Mutational analysis of a minibinder designed against NirD

The target is NirD, the small subunit of nitrite reductase from Bacillales.

Target sequence: MGSVKQVAASRVKLARLDELPLGTGKTVRLGALELAVFRLGDDTVRAVENRCPHKNGVLAEGMVSGHYVFCPMHDRKIDLNDGLVQKPDDGCVKTFGTWVEDGVVWVDVG

Starting binder sequence: SDEFEREIRKTMKKLDKVPKISRQEKKNAIKWMLRIIGQENEEEAERLANMTFAEIGEVFLERIRKSPEAKKYKKRMRRFLFGFLDAKLQ

A model of the two together, with the target as the first chain:
Amino acid sequence: MGSVKQVAASRVKLARLDELPLGTGKTVRLGALELAVFRLGDDTVRAVENRCPHKNGVLAEGMVSGHYVFCPMHDRKIDLNDGLVQKPDDGCVKTFGTWVEDGVVWVDVG
Amino acid sequence: SDEFEREIRKTMKKLDKVPKISRQEKKNAIKWMLRIIGQENEEEAERLANMTFAEIGEVFLERIRKSPEAKKYKKRMRRFLFGFLDAKLQ
Repeated sequence: MGSVKQVAASRVKLARLDELPLGTGKTVRLGALELAVFRLGDDTVRAVENRCPHKNGVLAEGMVSGHYVFCPMHDRKIDLNDGLVQKPDDGCVKTFGTWVEDGVVWVDVG
Repeated sequence: SDEFEREIRKTMKKLDKVPKISRQEKKNAIKWMLRIIGQENEEEAERLANMTFAEIGEVFLERIRKSPEAKKYKKRMRRFLFGFLDAKLQ
């Protein structure tokens, strides 16, 4: 009765899980949208806007530690769970829901 | 010694007491530290990963002291290392 997954018009394939690097991310472009996609150590996947809010750094090129990424421009720490830049800095990036089915990573873009 | 060096030494000693930092995570952090000072190198990061964080700290403090860009490197290094330690203490 409630076991059928709702088909969402905004569901998009990102990559295979085993194509995602550990310790850093991958840039994925979906039209005008530029995503940073991260495979965490527990194979949880996170997706955020690829550009750091302070100096437009490319987050997919950052260093991942736990559920944080360090921006390559000025080493700002961003929580990948909620997109918030950690103290003492400020700002945020948009986050996107992700899930993995049969080794394929999907994102909800809207 | 100045405030920056005292803060870095304290931070590195704390990192040596964090039991859950894997060798790969340690190497990744060292690569980032090398990147901050413009010396990113995979072989060097692997070599430094054999040292304690306290010993690594002394290597980087010396390299920063010798650099004409020391002020810039100090600012970035402090920000990164405090953020890294905080992430590991969560």

All structures described here are computational predictions, and each outcome is calculated from the modelled interface rather than measured.

1. The mutation A87V, in binder helix 5, is expected to enhance affinity greatly over the starting design. Alanine touches only target Tyr68, whereas valine also reaches target Ser65 and Lys77, and the binder's Gln90 gains a hydrogen bond to that tyrosine. The small, branched side chain probably fills space that alanine leaves empty. This variant becomes the best design so far.

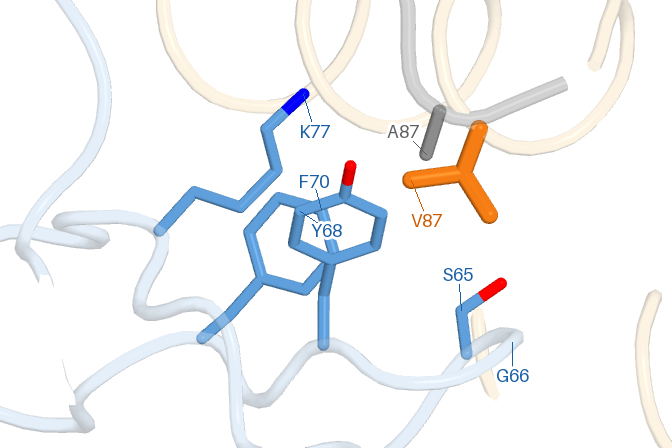
A87V, with the old side chain gray, the new one orange, and target residues including Ser65, Tyr68 and Lys77 blue. In every panel, a dashed line is a polar contact in that particular model; the discussion ignores those that don't recur across predictions.

2. F80V, also in helix 5, scores far below the best design so far. The phenylalanine ring rests against target Met63 and Phe70, and with valine the binder cannot be placed reliably. Valine is presumably too short to cover this hydrophobic patch, and Phe80 is retained.

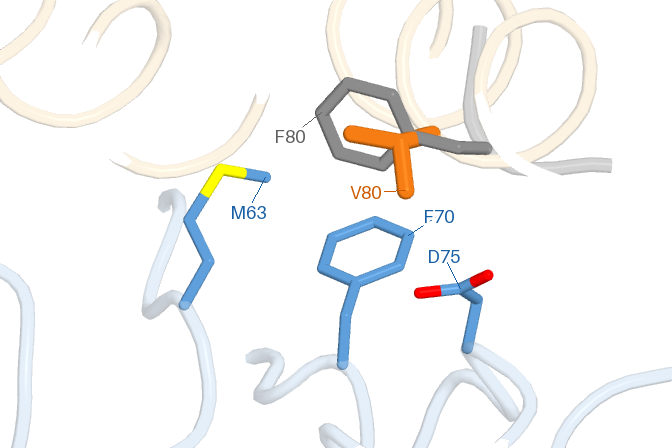
F80V beside target Met63, Phe70 and Asp75.

3. This round combines R76M and V87K, and the predicted effect is strongly negative. Binder Arg76, in helix 5, forms a salt bridge with target Asp75 and a hydrogen bond to the backbone of target Pro72. Methionine can do neither, while lysine brings positive charge near target Lys77. No dependable complex emerges, either mutation could be responsible, and both are discarded.

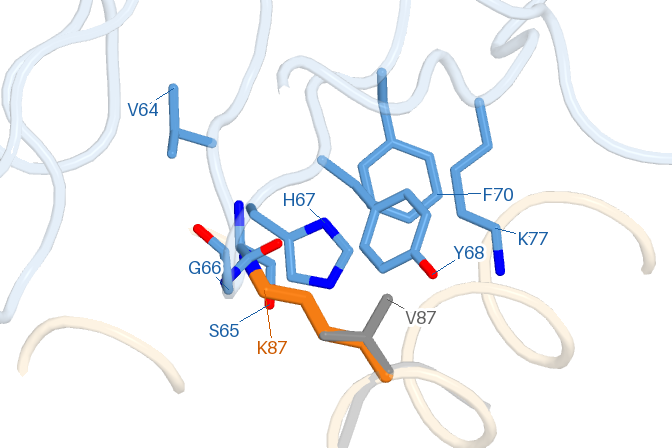
V87K overlaid on the earlier design's pose, near target Ser65, Tyr68 and Lys77.

4. With D86Q and V87Y, the design is expected to be a much weaker binder. Glutamine lacks the charge that pairs binder Asp86 with target Lys77, and tyrosine may be too bulky for the space valine occupies. The binding geometry becomes uncertain, and the two effects cannot be separated. Neither mutation is kept.

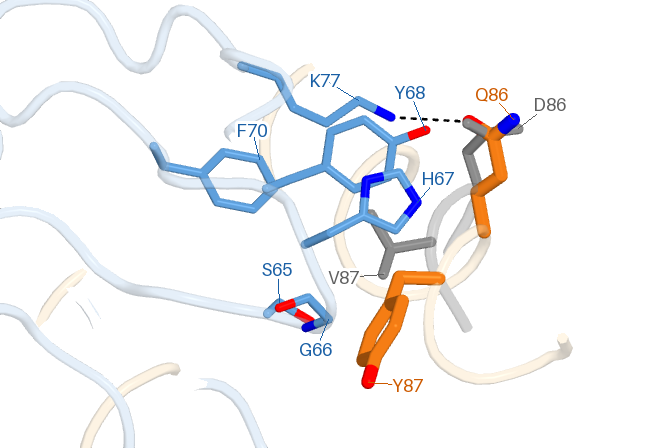
V87Y and D86Q with target Ser65, Tyr68, Phe70 and Lys77.

5. G83Y is expected to reduce affinity sharply. Binder Gly83, in helix 5, hydrogen-bonds through its backbone to target Lys77, while the tyrosine variant has no convincing docked arrangement. The helix probably approaches the target too closely here to admit a ring, and glycine stays.

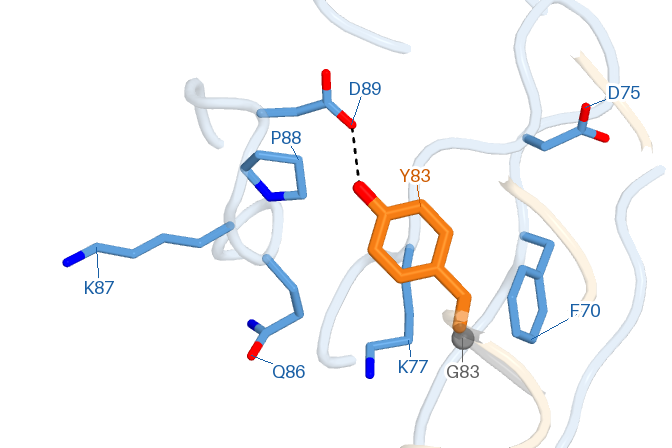
G83Y among target Phe70, Asp75, Lys77 and Asp89.

6. Together, A29G in helix 2 and D86P in helix 5 score far below the best design so far. Binder residue 29 only grazes target Met63, before and after. Proline gives up the salt bridge to target Lys77, binder Phe84 and Val87 lose contact with target Ser65, and binder Arg79 leaves target Asp75. These losses suggest that proline distorts helix 5, although glycine may also destabilize helix 2. The pair is dropped.

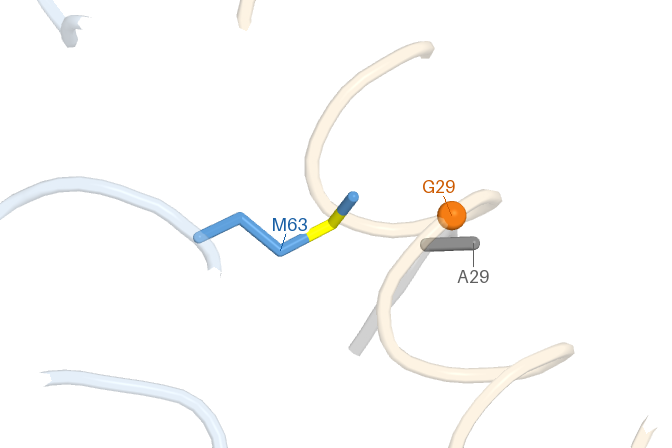
A29G next to target Met63.

7. For V87L with K88N, the predicted effect is large and negative. The mutations replace the valine lying against target Ser65, Tyr68 and Lys77 and the lysine that hydrogen-bonds to the same serine. Leucine may fit less well despite being hydrophobic, but the modelled complex is too uncertain to show this, and neither change is isolated. Both are set aside.

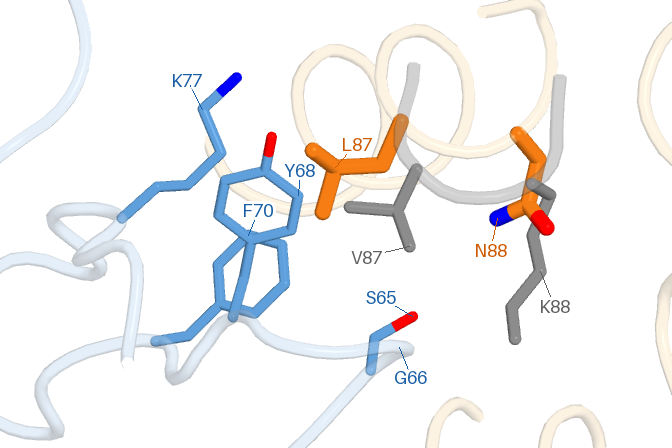
V87L and K88N near target Ser65, Tyr68 and Lys77.

8. A29V scores about level with the best design so far. Valine makes fuller contact with target Met63 than alanine does, and binder Glu25 gains a hydrogen bond to target Ser65. However, binder Trp32, Ile36 and Lys88 lose their respective contacts with target Phe70, Asp75 and Ser65. Gains and losses appear to cancel, and Ala29 remains.

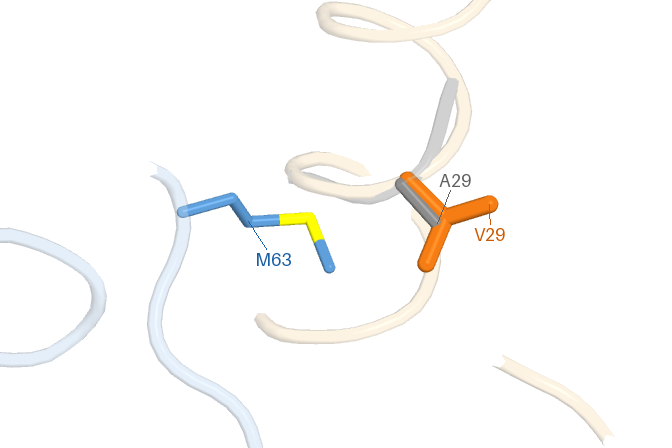
A29V beside target Met63.

9. K88H is expected to leave affinity essentially unchanged. Histidine preserves the hydrogen bond that lysine makes to target Ser65, and binder Val87 additionally touches target Phe70. The position therefore seems not to depend on lysine's length or full charge. The mutation is not carried forward.

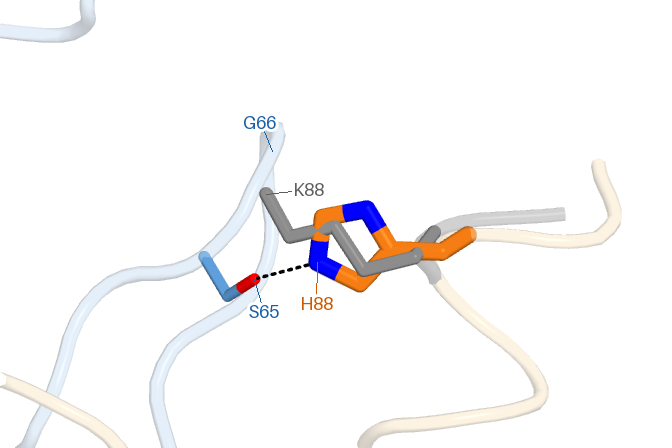
K88H with target Ser65 and Gly66.

10. The R79F variant is expected to be a weaker binder. In helix 5, arginine lies against target Asp75 and forms a salt bridge with target Asp89, although it is also near the like charge of the target's Arg76. Phenylalanine exchanges these interactions for contact with target Pro88, while the binder's own Arg76 settles against target Asp75. The lost salt bridge probably outweighs any relief from repulsion, and Arg79 is kept.

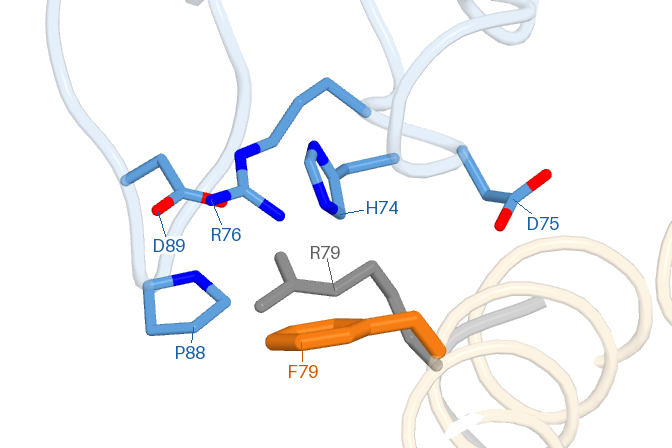
R79F among target Asp75, Arg76, Pro88 and Asp89.

11. G83W has a strongly negative predicted effect. Where glycine brings the binder backbone within hydrogen-bonding distance of target Lys77, tryptophan yields no trustworthy complex. As with tyrosine, crowding is the likely cause, and the mutation is rejected.

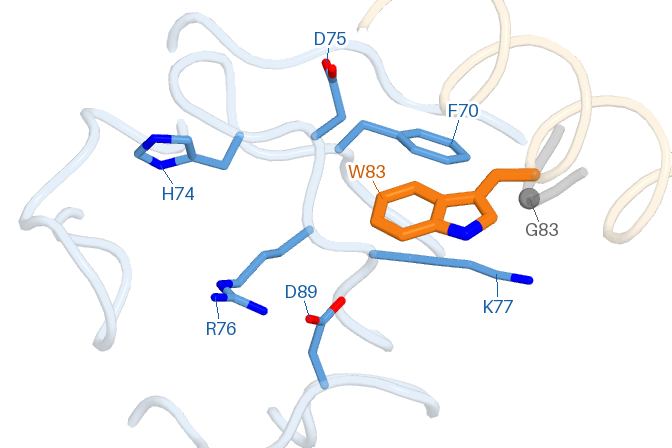
G83W with target Phe70, Asp75 and Lys77.

12. G83R scores far below the best design so far. Arginine is more flexible than the aromatic replacements, yet the binder's placement again becomes unreliable. Repulsion from target Lys77 may contribute, but a lack of room would account for all three substitutions. Gly83 is retained.

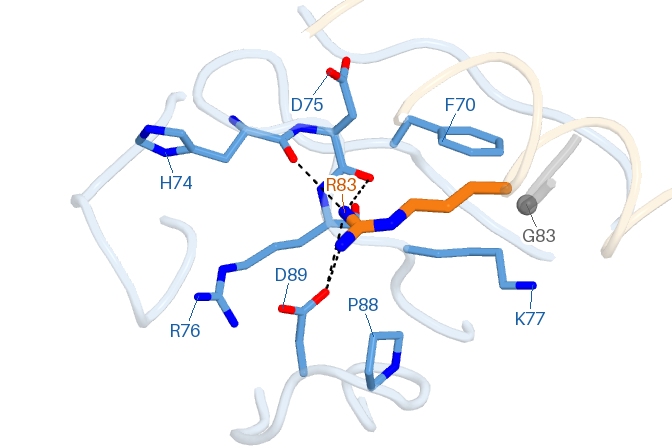
G83R near target Phe70, Asp75, Lys77 and Asp89.

13. F84V, in helix 5, is expected to reduce affinity. Phenylalanine lies across target Met63 and Ser65, whereas valine touches target Phe70 instead, and binder Trp32 loses its own contact with that ring. Hydrophobic character alone seems insufficient without the reach of the larger side chain, so Phe84 stays.

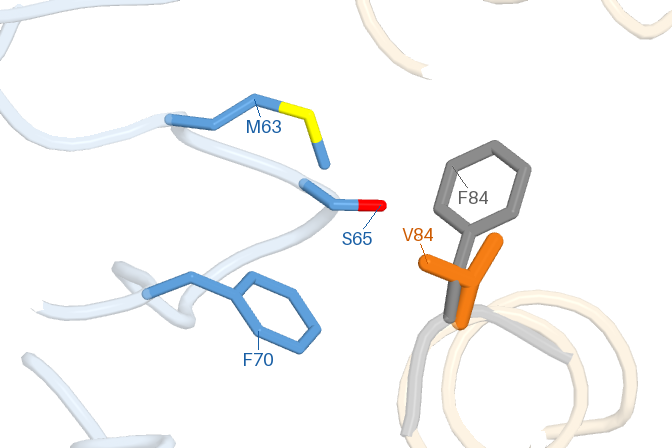
F84V beside target Met63, Ser65 and Phe70.

14. The predicted effect of R76N is negative. Arginine engages both the carboxylate of target Asp75 and the backbone of target Pro72, but the shorter, neutral asparagine merely brushes the aspartate. Binder Trp32 also parts from target Cys71, and binder Arg79 from target Asp75. Length and positive charge probably both matter here, and arginine is kept.

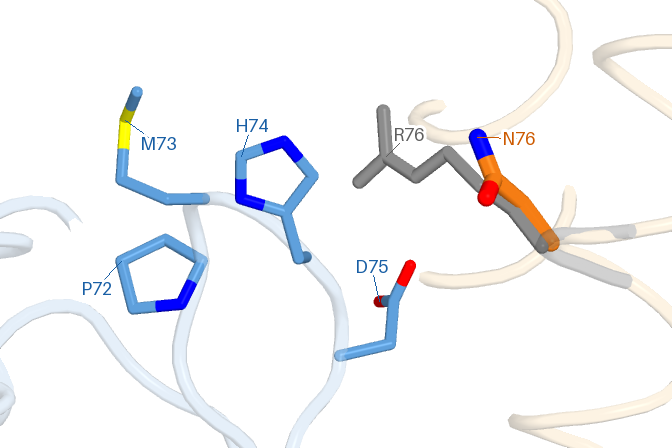
R76N with target Pro72, Met73, His74 and Asp75.

15. With F84R, a much weaker binder is expected. The ring that covers target Met63 and Ser65 gives way to a charged group, and no reliable binding mode is found. Burying a charge beside methionine is likely to be costly, which would explain why arginine fares worse than valine here. The mutation is discarded.

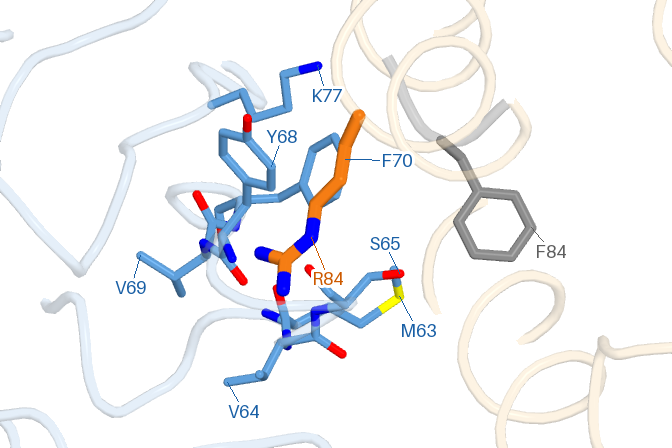
F84R overlaid on the earlier design's pose, near target Met63, Ser65 and Phe70.

16. This round pairs M12A in helix 1 with W32H in helix 2, and it scores above the best design so far. Binder residue 12 has no persistent target contact in either form. Histidine keeps tryptophan's hydrogen bond to target Asp75 but gives up its packing against target Gly62, Met63, Phe70, Cys71 and Pro72. Binder Arg76 gains a hydrogen bond to the backbone of target Met73, and binder Glu25 replaces Lys88 as the hydrogen-bond partner of target Ser65. The smaller side chains may let the helices settle differently, but the contacts do not clearly explain the gain, and neither mutation can be credited alone. Both are carried forward.

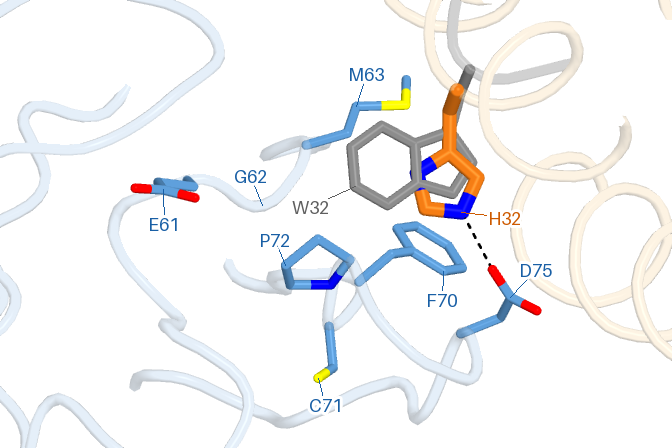
W32H among target Met63, Phe70, Cys71, Pro72 and Asp75.

The best design overall carries M12A, W32H and A87V, and it is expected to be a much stronger binder than the starting design.

Final binder sequence: SDEFEREIRKTAKKLDKVPKISRQEKKNAIKHMLRIIGQENEEEAERLANMTFAEIGEVFLERIRKSPEAKKYKKRMRRFLFGFLDVKLQ

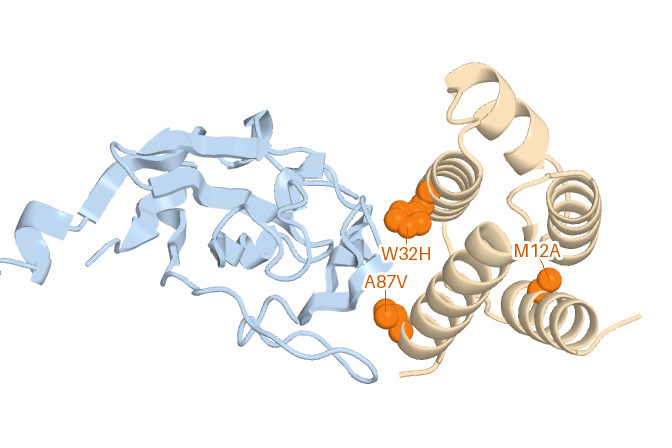
The final complex, with the target pale blue, the binder pale orange, and the M12A, W32H and A87V side chains as orange spheres.

The predictions favor a binder whose helix 5 covers target Met63, Tyr68 and Phe70 with nonpolar side chains of suitable size: phenylalanine at positions 80 and 84 and a compact valine at 87, with glycine at 83 apparently allowing a close approach. Around this core they favor complementary charges, with binder Arg76 paired to target Asp75 and binder Arg79 to target Asp89. Binder Asp86 likewise pairs with target Lys77, although it is never mutated alone. Helix 2 adds hydrogen bonds from Glu25, His32 and Arg35 to target Ser65, Asp75 and the Glu61 backbone, respectively. Binder position 29 accepts alanine or valine, 88 accepts lysine or histidine, and 32 does not need tryptophan's bulk, at least alongside M12A.

The predictions disfavor large side chains at binder position 83, shrinking either phenylalanine to valine, a positive charge at 84, and the neutral replacements tried for Arg76 and Arg79. Proline at 86 and residues larger than valine at 87 also appear best avoided, though that evidence comes only from paired mutations.